Substitutions in an antibody Fv designed against HxsD

The starting design is an antibody Fv modelled against the His-Xaa-Ser system protein HxsD from Chlamydiota, where it lies across several strands and reaches a neighbouring helix. All structures and binding effects described here are computed, not measured.

Target: MKKTIKELEDNRLLLCLKKEVYTTEAIYASTYKFTKKCTIFIDPLDDQTLGIYFELKLASSNEELMIIAKDFCNELIEQQLRITLEKKFSNLKEVIVKQAFSPISNIKSYIKNE

Starting design: VH: QVQLQQSGAELVKPGASVKLSCKASGYTFTDYRIYWVKQRPGQGLEWIGEIFPDDGKTNFNEKFKSKATLTVDKSSSTAYMQLSSLTSEDSAVYYCTRYFPITYWGQGTLVTVSA VL: DIQMTQSPASLSVSVGETVTITCRASENIKGQLAWYQQKQGKSPQLLVYAANRLADGVPSRFSGSGSGTQYSLKINSLQSEDFGSYYCQHSFEIPRTFGGGTKLEIK

This is the structural model for those sequences.
Amino acid sequence: MKKTIKELEDNRLLLCLKKEVYTTEAIYASTYKFTKKCTIFIDPLDDQTLGIYFELKLASSNEELMIIAKDFCNELIEQQLRITLEKKFSNLKEVIVKQAFSPISNIKSYIKNE
Amino acid sequence: QVQLQQSGAELVKPGASVKLSCKASGYTFTDYRIYWVKQRPGQGLEWIGEIFPDDGKTNFNEKFKSKATLTVDKSSSTAYMQLSSLTSEDSAVYYCTRYFPITYWGQGTLVTVSA
Amino acid sequence: DIQMTQSPASLSVSVGETVTITCRASENIKGQLAWYQQKQGKSPQLLVYAANRLADGVPSRFSGSGSGTQYSLKINSLQSEDFGSYYCQHSFEIPRTFGGGTKLEIK
């Protein structure tokens, strides 16, 4: 059984993420907020799992690393939601354009792809 | 201190198989993957593949997928690589490495394939 | 597969000189690059990880830099113990490819 968060030696931590739940785009977007405090590596662990390694740039406790990893997970959820909403907004924009140039019966087919 | 102790040199005949060992100490064996590297005389380094000791999952360079088999024994903290159907192209030094992001290397095992 | 092109293949220099070795990746590897030193008859040893982080015990005359596809290892004020072979390796994806190596020789 694979833990979601593994503490490693020398103030390092591994976060295991399922690829089917979190997109690569969201993962990379989430790293920018943390690159001042941490060195972050993203590495495939297997076909279904992406590993995120955290190492504090300044010597600190594993407790601080755990807090940072949990904050990264919260940022990841926010980035995933933002990306999902951007895609849905793009779909709504397309429906509005189609409504302006198409019979009303055609609009229903565009809405089904939310 | 992290240490990887590899088995001794092997002299083997073409067509045979060989099993190399890499005994790890100084850290929690199941927390880190082990990867293997090939170095032919006068040539560079080639990444063969890796194994996760906790569940035995592997990732391979496709070049070596049919050549190498990776296993571990958790009770002895030992990783193994079996090389099959040996040819002269398999004559090399083979290293085990604890990965990542800091790597620790074993001393290497020389395999010589000779008729 | 990501290809790592390392240059120069060999370099003949004197003690006290400054040396720069380069490594080009065929794709952006996001700084996930390591440098290794291999002295004759010995296993490789980690010098630099994450493009610019020195491993423990590595002298400060070594430094790594770069991003994207371009990376460098610099050795200031070369010492006699620095001669040997140097390799870069990415850890961005599988397979984790090495560069072809740079042999650093005494002039």

Numbering is sequential along each chain, not by an antibody scheme. Heavy-chain CDR-H3 rests against target Arg12, Phe41 and Tyr53, while heavy-chain Arg33 and light-chain Arg96 form salt bridges with target Asp43. CDR-H1 meets target Glu9, CDR-H2 spans target Lys6, Leu45 and Asp46, and the light chain covers target Tyr28 on the helix. This design is the first lead.

1. Problem: Heavy-chain Tyr99 in CDR-H3 grazes target Asp43. What does Tyr99Arg do? Solution: The mutant ranks far worse than the current lead, with no reliable bound structure. Despite the nearby acid, arginine may be a poor replacement for a ring that supports the loop.

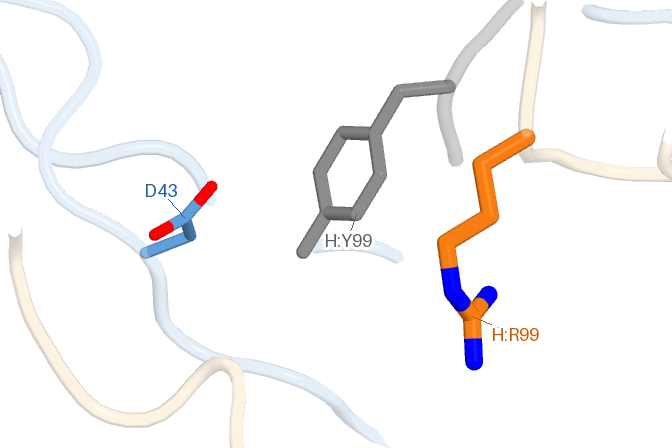
Heavy-chain Tyr99Arg is overlaid on the earlier pose near target Asp43, with the old side chain gray, the new one orange and the target blue. Here and below, any dashes link polar atoms that lie close in one sampled model; the discussion ignores those that don't recur across predictions.

2. Problem: Light-chain Ser91 in CDR-L3 lightly touches target Phe41 and Asp43. How does Ser91Lys fare? Solution: Predicted binding is weaker, and the placement is uncertain. A long, charged side chain may not fit where serine sits.

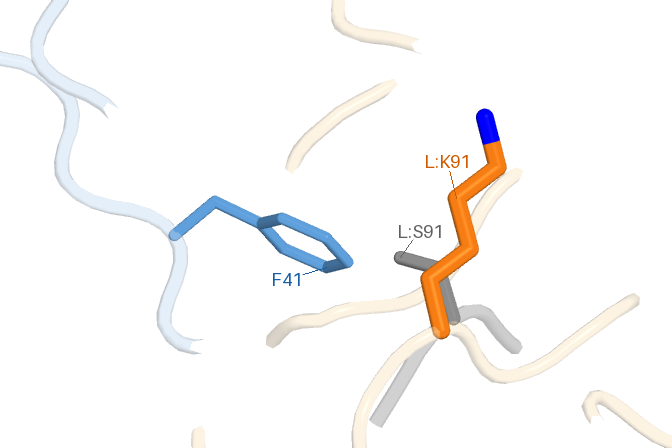
Light-chain Ser91Lys is shown beside target Phe41.

3. Problem: Heavy-chain Tyr32 in CDR-H1 lies against target Glu9 and hydrogen-bonds to its backbone. What follows from Tyr32Ile? Solution: The modelled interaction gets weaker, and no dependable pose emerges. Isoleucine lacks both the hydroxyl and the flat ring, either of which could matter.

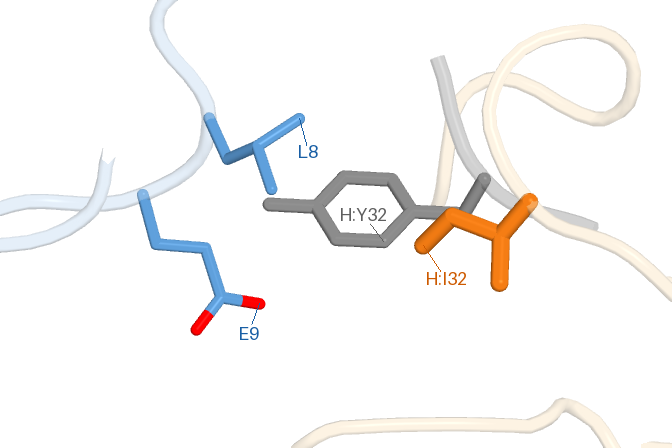
Heavy-chain Tyr32Ile is shown with target Leu8 and Glu9.

4. Problem: Heavy-chain Tyr27 in CDR-H1 brushes target Glu9, and heavy-chain Asp54 in CDR-H2 forms a salt bridge with target Lys6. What about Tyr27Asp + Asp54Gly? Solution: Predicted binding is much weaker, without a convincing pose. Adding an acid near a glutamate and removing a salt bridge are both plausible causes, but they cannot be separated.

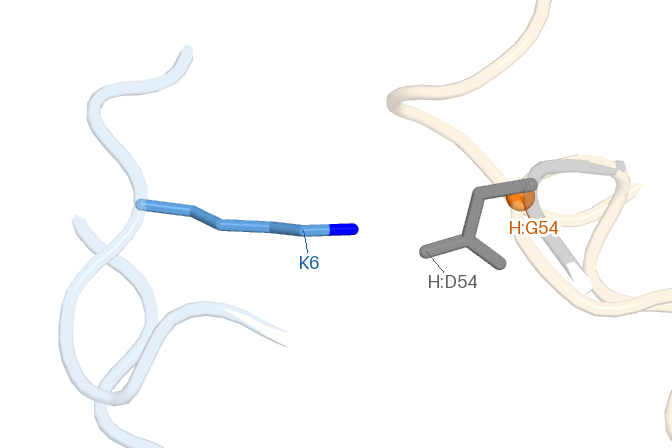
Heavy-chain Asp54Gly is overlaid on the earlier pose near target Lys6.

5. Problem: Heavy-chain Arg33 in CDR-H1 pairs with target Asp43 and hydrogen-bonds to target Tyr53, while light-chain Ile94 in CDR-L3 grazes target Pro44. How does Arg33Lys + Ile94Leu compare? Solution: It ranks better and becomes the current lead. The lysine keeps the salt bridge, hydrogen-bonds to the backbone of target Pro44 and contacts target Leu45, while the leucine settles against that proline. Heavy-chain Thr30 and Asp31 also engage target Lys6. Similar chemistry in new shapes may fit this strand more closely.

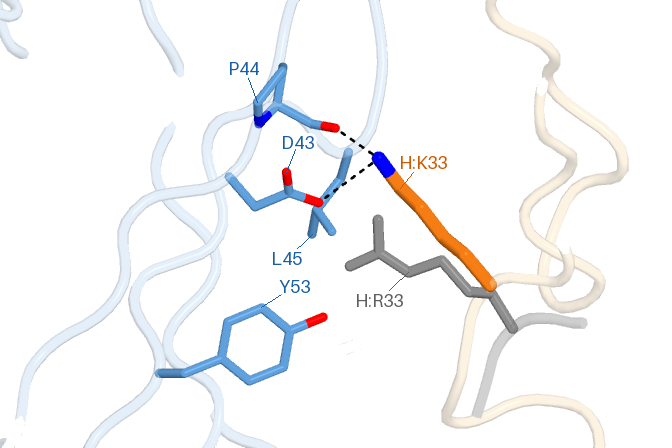
Heavy-chain Arg33Lys is shown with target Asp43, Pro44, Leu45 and Tyr53.

6. Problem: Heavy-chain Phe100 in CDR-H3 presses against target Phe41, Asp43 and Tyr53, and light-chain Lys30 in CDR-L1 lies along target Tyr28. What does Phe100Pro + Lys30Gly do? Solution: The mutant is predicted to bind far more weakly and cannot be placed confidently. Shrinking both side chains probably sacrifices packing at two separate patches.

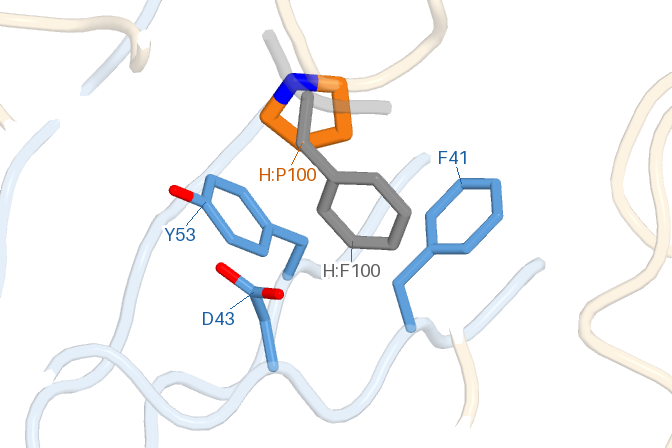
Heavy-chain Phe100Pro is shown with target Phe41, Asp43 and Tyr53.

7. Problem: What happens when heavy-chain Phe100Pro alone removes the ring touching target Phe41, Asp43 and Tyr53? Solution: It ranks worse than the current lead, again without a reliable pose. In this setting the aromatic packing seems useful. The drop is smaller than for the double mutant, suggesting that light-chain Lys30 also contributes.

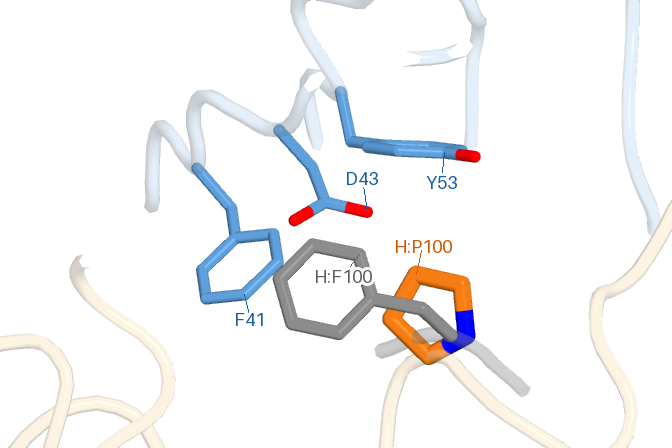
Target Phe41, Asp43 and Tyr53 are drawn around heavy-chain Phe100Pro.

8. Problem: Heavy-chain Asp55 in CDR-H2 sits near the like-charged target Asp46, and light-chain Arg96 in CDR-L3 pairs with target Asp43. How does Asp55Val + Arg96Gly fare? Solution: Predicted binding is weaker. The valine hardly reaches target Asp46, the glycine makes no lasting contact, and heavy-chain Lys57 loses its salt bridge to target Asp46. The lost charge pairs probably outweigh any relief from repulsion.

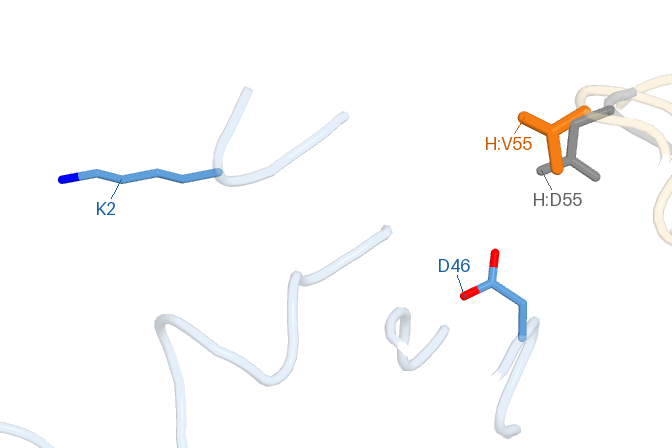
Heavy-chain Asp55Val is shown with target Lys2 and Asp46.

9. Problem: Heavy-chain Asp31 in CDR-H1 pairs with target Lys6 and touches target Leu8, while light-chain framework Tyr49 rests against and hydrogen-bonds to target Glu55. What comes of Asp31Gly + Tyr49Thr? Solution: The modelled interaction gets stronger, making this the current lead. The glycine backbone hydrogen-bonds to target Tyr53, and the threonine contacts target Phe41. Heavy-chain Tyr32 gains a hydrogen bond to target Glu9, and heavy-chain Glu50 and Asp55 no longer crowd target Asp43 and Asp46. The interface may resettle with less repulsion, though neither substitution can be credited alone.

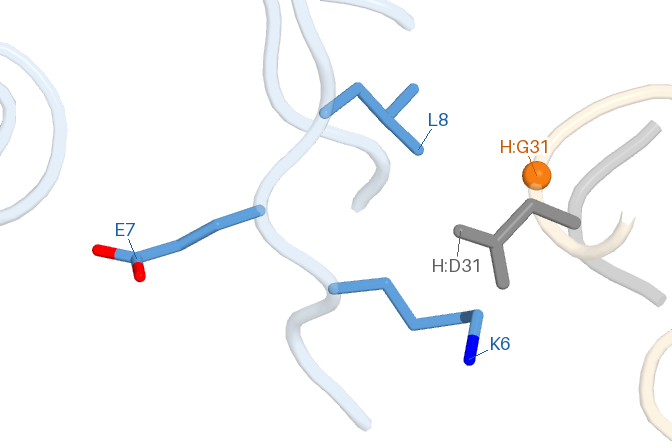
Heavy-chain Asp31Gly is shown with target Lys6, Glu7 and Leu8.

10. Problem: Light-chain Leu94 now lies against target Pro44 and Asp46. What does the reversion Leu94Ile do? Solution: It ranks about the same, and leucine stays. Isoleucine only skims target Pro44, so the extra packing seems dispensable. This hints that heavy-chain Arg33Lys mattered more in mutant 5, although the background has changed.

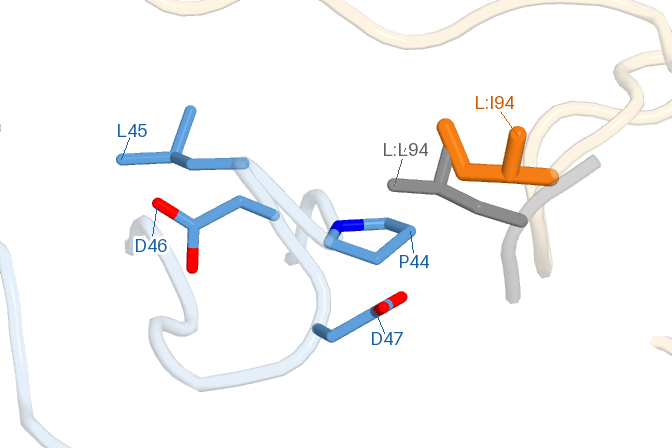
Light-chain Leu94Ile is shown with target Pro44, Leu45, Asp46 and Asp47.

11. Problem: Heavy-chain Asn59 in CDR-H2 hydrogen-bonds to the backbone of target Leu45 and touches target Asp46. How does Asn59Arg compare? Solution: Predicted binding is essentially unchanged, so the current lead stands. Arginine contacts target Asp46 without a salt bridge and loses the hydrogen bond, which is apparently not essential.

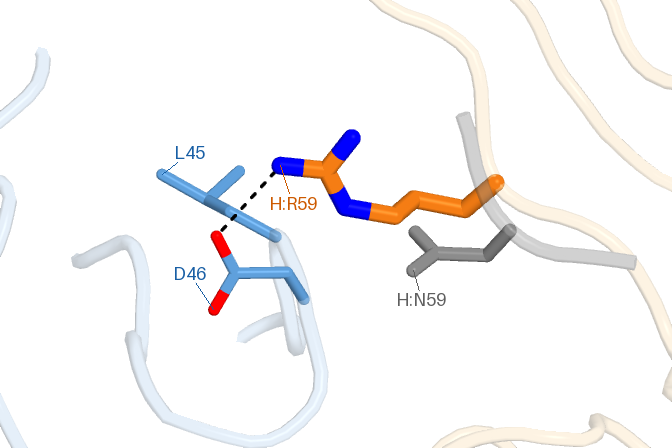
Heavy-chain Asn59Arg is shown with target Leu45 and Asp46.

12. Problem: What if light-chain Leu94, against target Pro44 and Asp46, takes the substitution Leu94Arg? Solution: The mutant ranks far worse and has no trustworthy pose. Since leucine and isoleucine both serve, the site may prefer a compact hydrophobic side chain despite the surrounding acids.

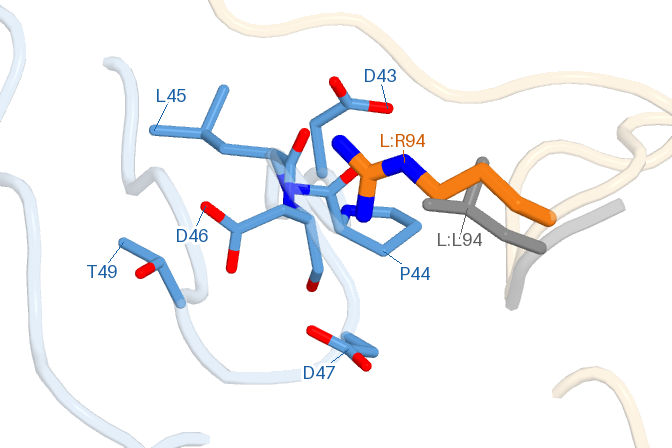
Light-chain Leu94Arg is overlaid on the earlier pose near target Asp43, Pro44, Asp46 and Asp47.

13. Problem: Heavy-chain Gly31 hydrogen-bonds through its backbone to target Tyr53. What does Gly31Ser change? Solution: The modelled interaction stays about as strong, and glycine is kept. Serine grazes target Glu9, which heavy-chain Tyr32 releases. New packing of heavy-chain Lys57 with target Asp46 and light-chain Phe92 with target Thr24 may compensate.

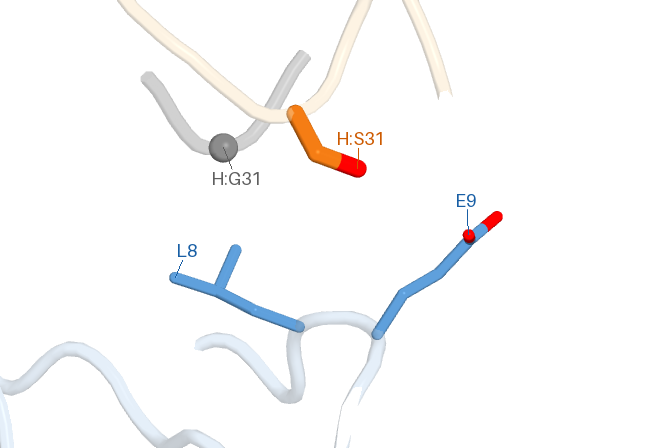
Heavy-chain Gly31Ser is shown with target Leu8 and Glu9.

14. Problem: In CDR-H1, heavy-chain Thr28 and Tyr32 both touch target Leu8 and hydrogen-bond to target Glu9. The tyrosine also meets target Arg12 and Tyr53. How does Thr28Ser + Tyr32Lys fare? Solution: Predicted binding is much weaker, with no clear pose. Losing the tyrosine is a likely cause, in line with mutant 3, but the serine may share responsibility.

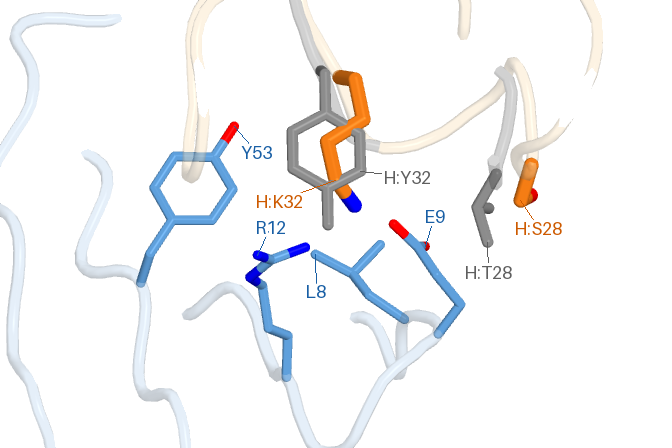
Heavy-chain Thr28Ser + Tyr32Lys is overlaid on the earlier pose near target Leu8, Glu9, Arg12 and Tyr53.

15. Problem: Heavy-chain Phe100 now contacts target Phe41, Ile42, Asp43 and Tyr53. What does Phe100Pro do in the current lead? Solution: This mutant is predicted to bind more tightly and takes the lead. Proline still rests against target Phe41 and Tyr53. Heavy-chain Gly31 gains a backbone hydrogen bond to target Arg12, heavy-chain Asp55 pairs with target Lys6, and light-chain Phe92 reaches target Thr24, although heavy-chain Tyr32 leaves target Glu9. Only heavy-chain Asp31Gly and light-chain Tyr49Thr distinguish it from mutant 7, so one or both may permit a seating that suits the smaller, rigid ring.

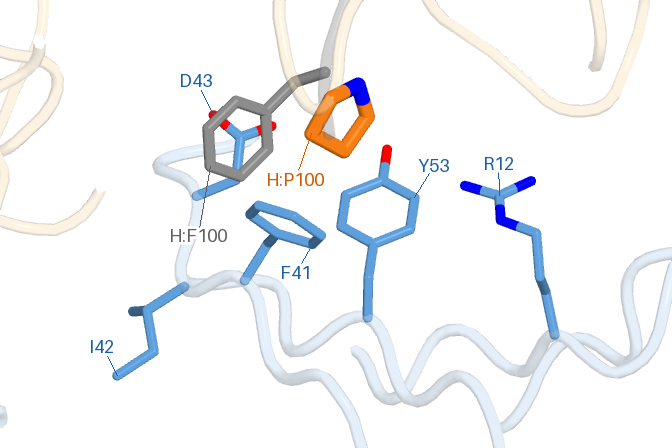
Heavy-chain Phe100Pro is shown with target Arg12, Phe41, Ile42, Asp43 and Tyr53.

The best design carries heavy-chain Asp31Gly + Arg33Lys + Phe100Pro and light-chain Tyr49Thr + Ile94Leu. It ranks far better than the start, and its interface is predicted with moderate confidence.

Final design: VH: QVQLQQSGAELVKPGASVKLSCKASGYTFTGYKIYWVKQRPGQGLEWIGEIFPDDGKTNFNEKFKSKATLTVDKSSSTAYMQLSSLTSEDSAVYYCTRYPPITYWGQGTLVTVSA VL: DIQMTQSPASLSVSVGETVTITCRASENIKGQLAWYQQKQGKSPQLLVTAANRLADGVPSRFSGSGSGTQYSLKINSLQSEDFGSYYCQHSFELPRTFGGGTKLEIK

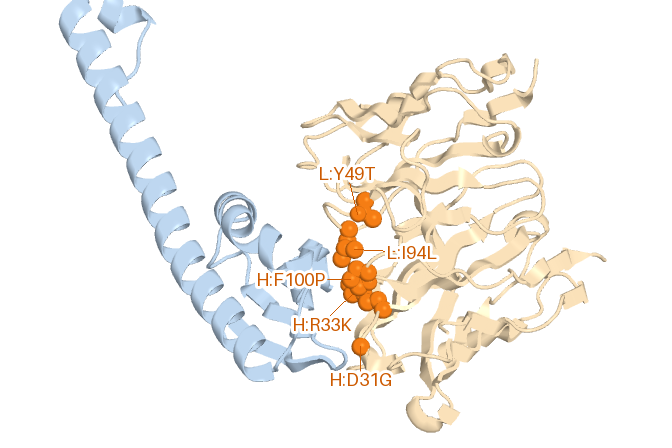
The final complex shows the target in pale blue and the binder in pale orange, with side chains that differ from the start as orange spheres.

The predictions favor positive charges at heavy-chain 33 and light-chain 96 around target Asp43, lysine at heavy-chain 57 for target Asp46, and acids at heavy-chain 54 and 55 for target Lys6. They favor nonpolar rings at heavy-chain 100 and 101 over target Phe41, with proline at 100 preferred only alongside the smaller residues at heavy-chain 31 and light-chain 49. They also favor keeping heavy-chain Tyr32 and Tyr99, leucine or isoleucine at light-chain 94, and light-chain Lys30 and Phe92 against target Tyr28. They disfavor mutants that strip the charge from heavy-chain 54 or light-chain 96, and long positive side chains at heavy-chain 99 or light-chain 91 and 94, even with a target acid close by.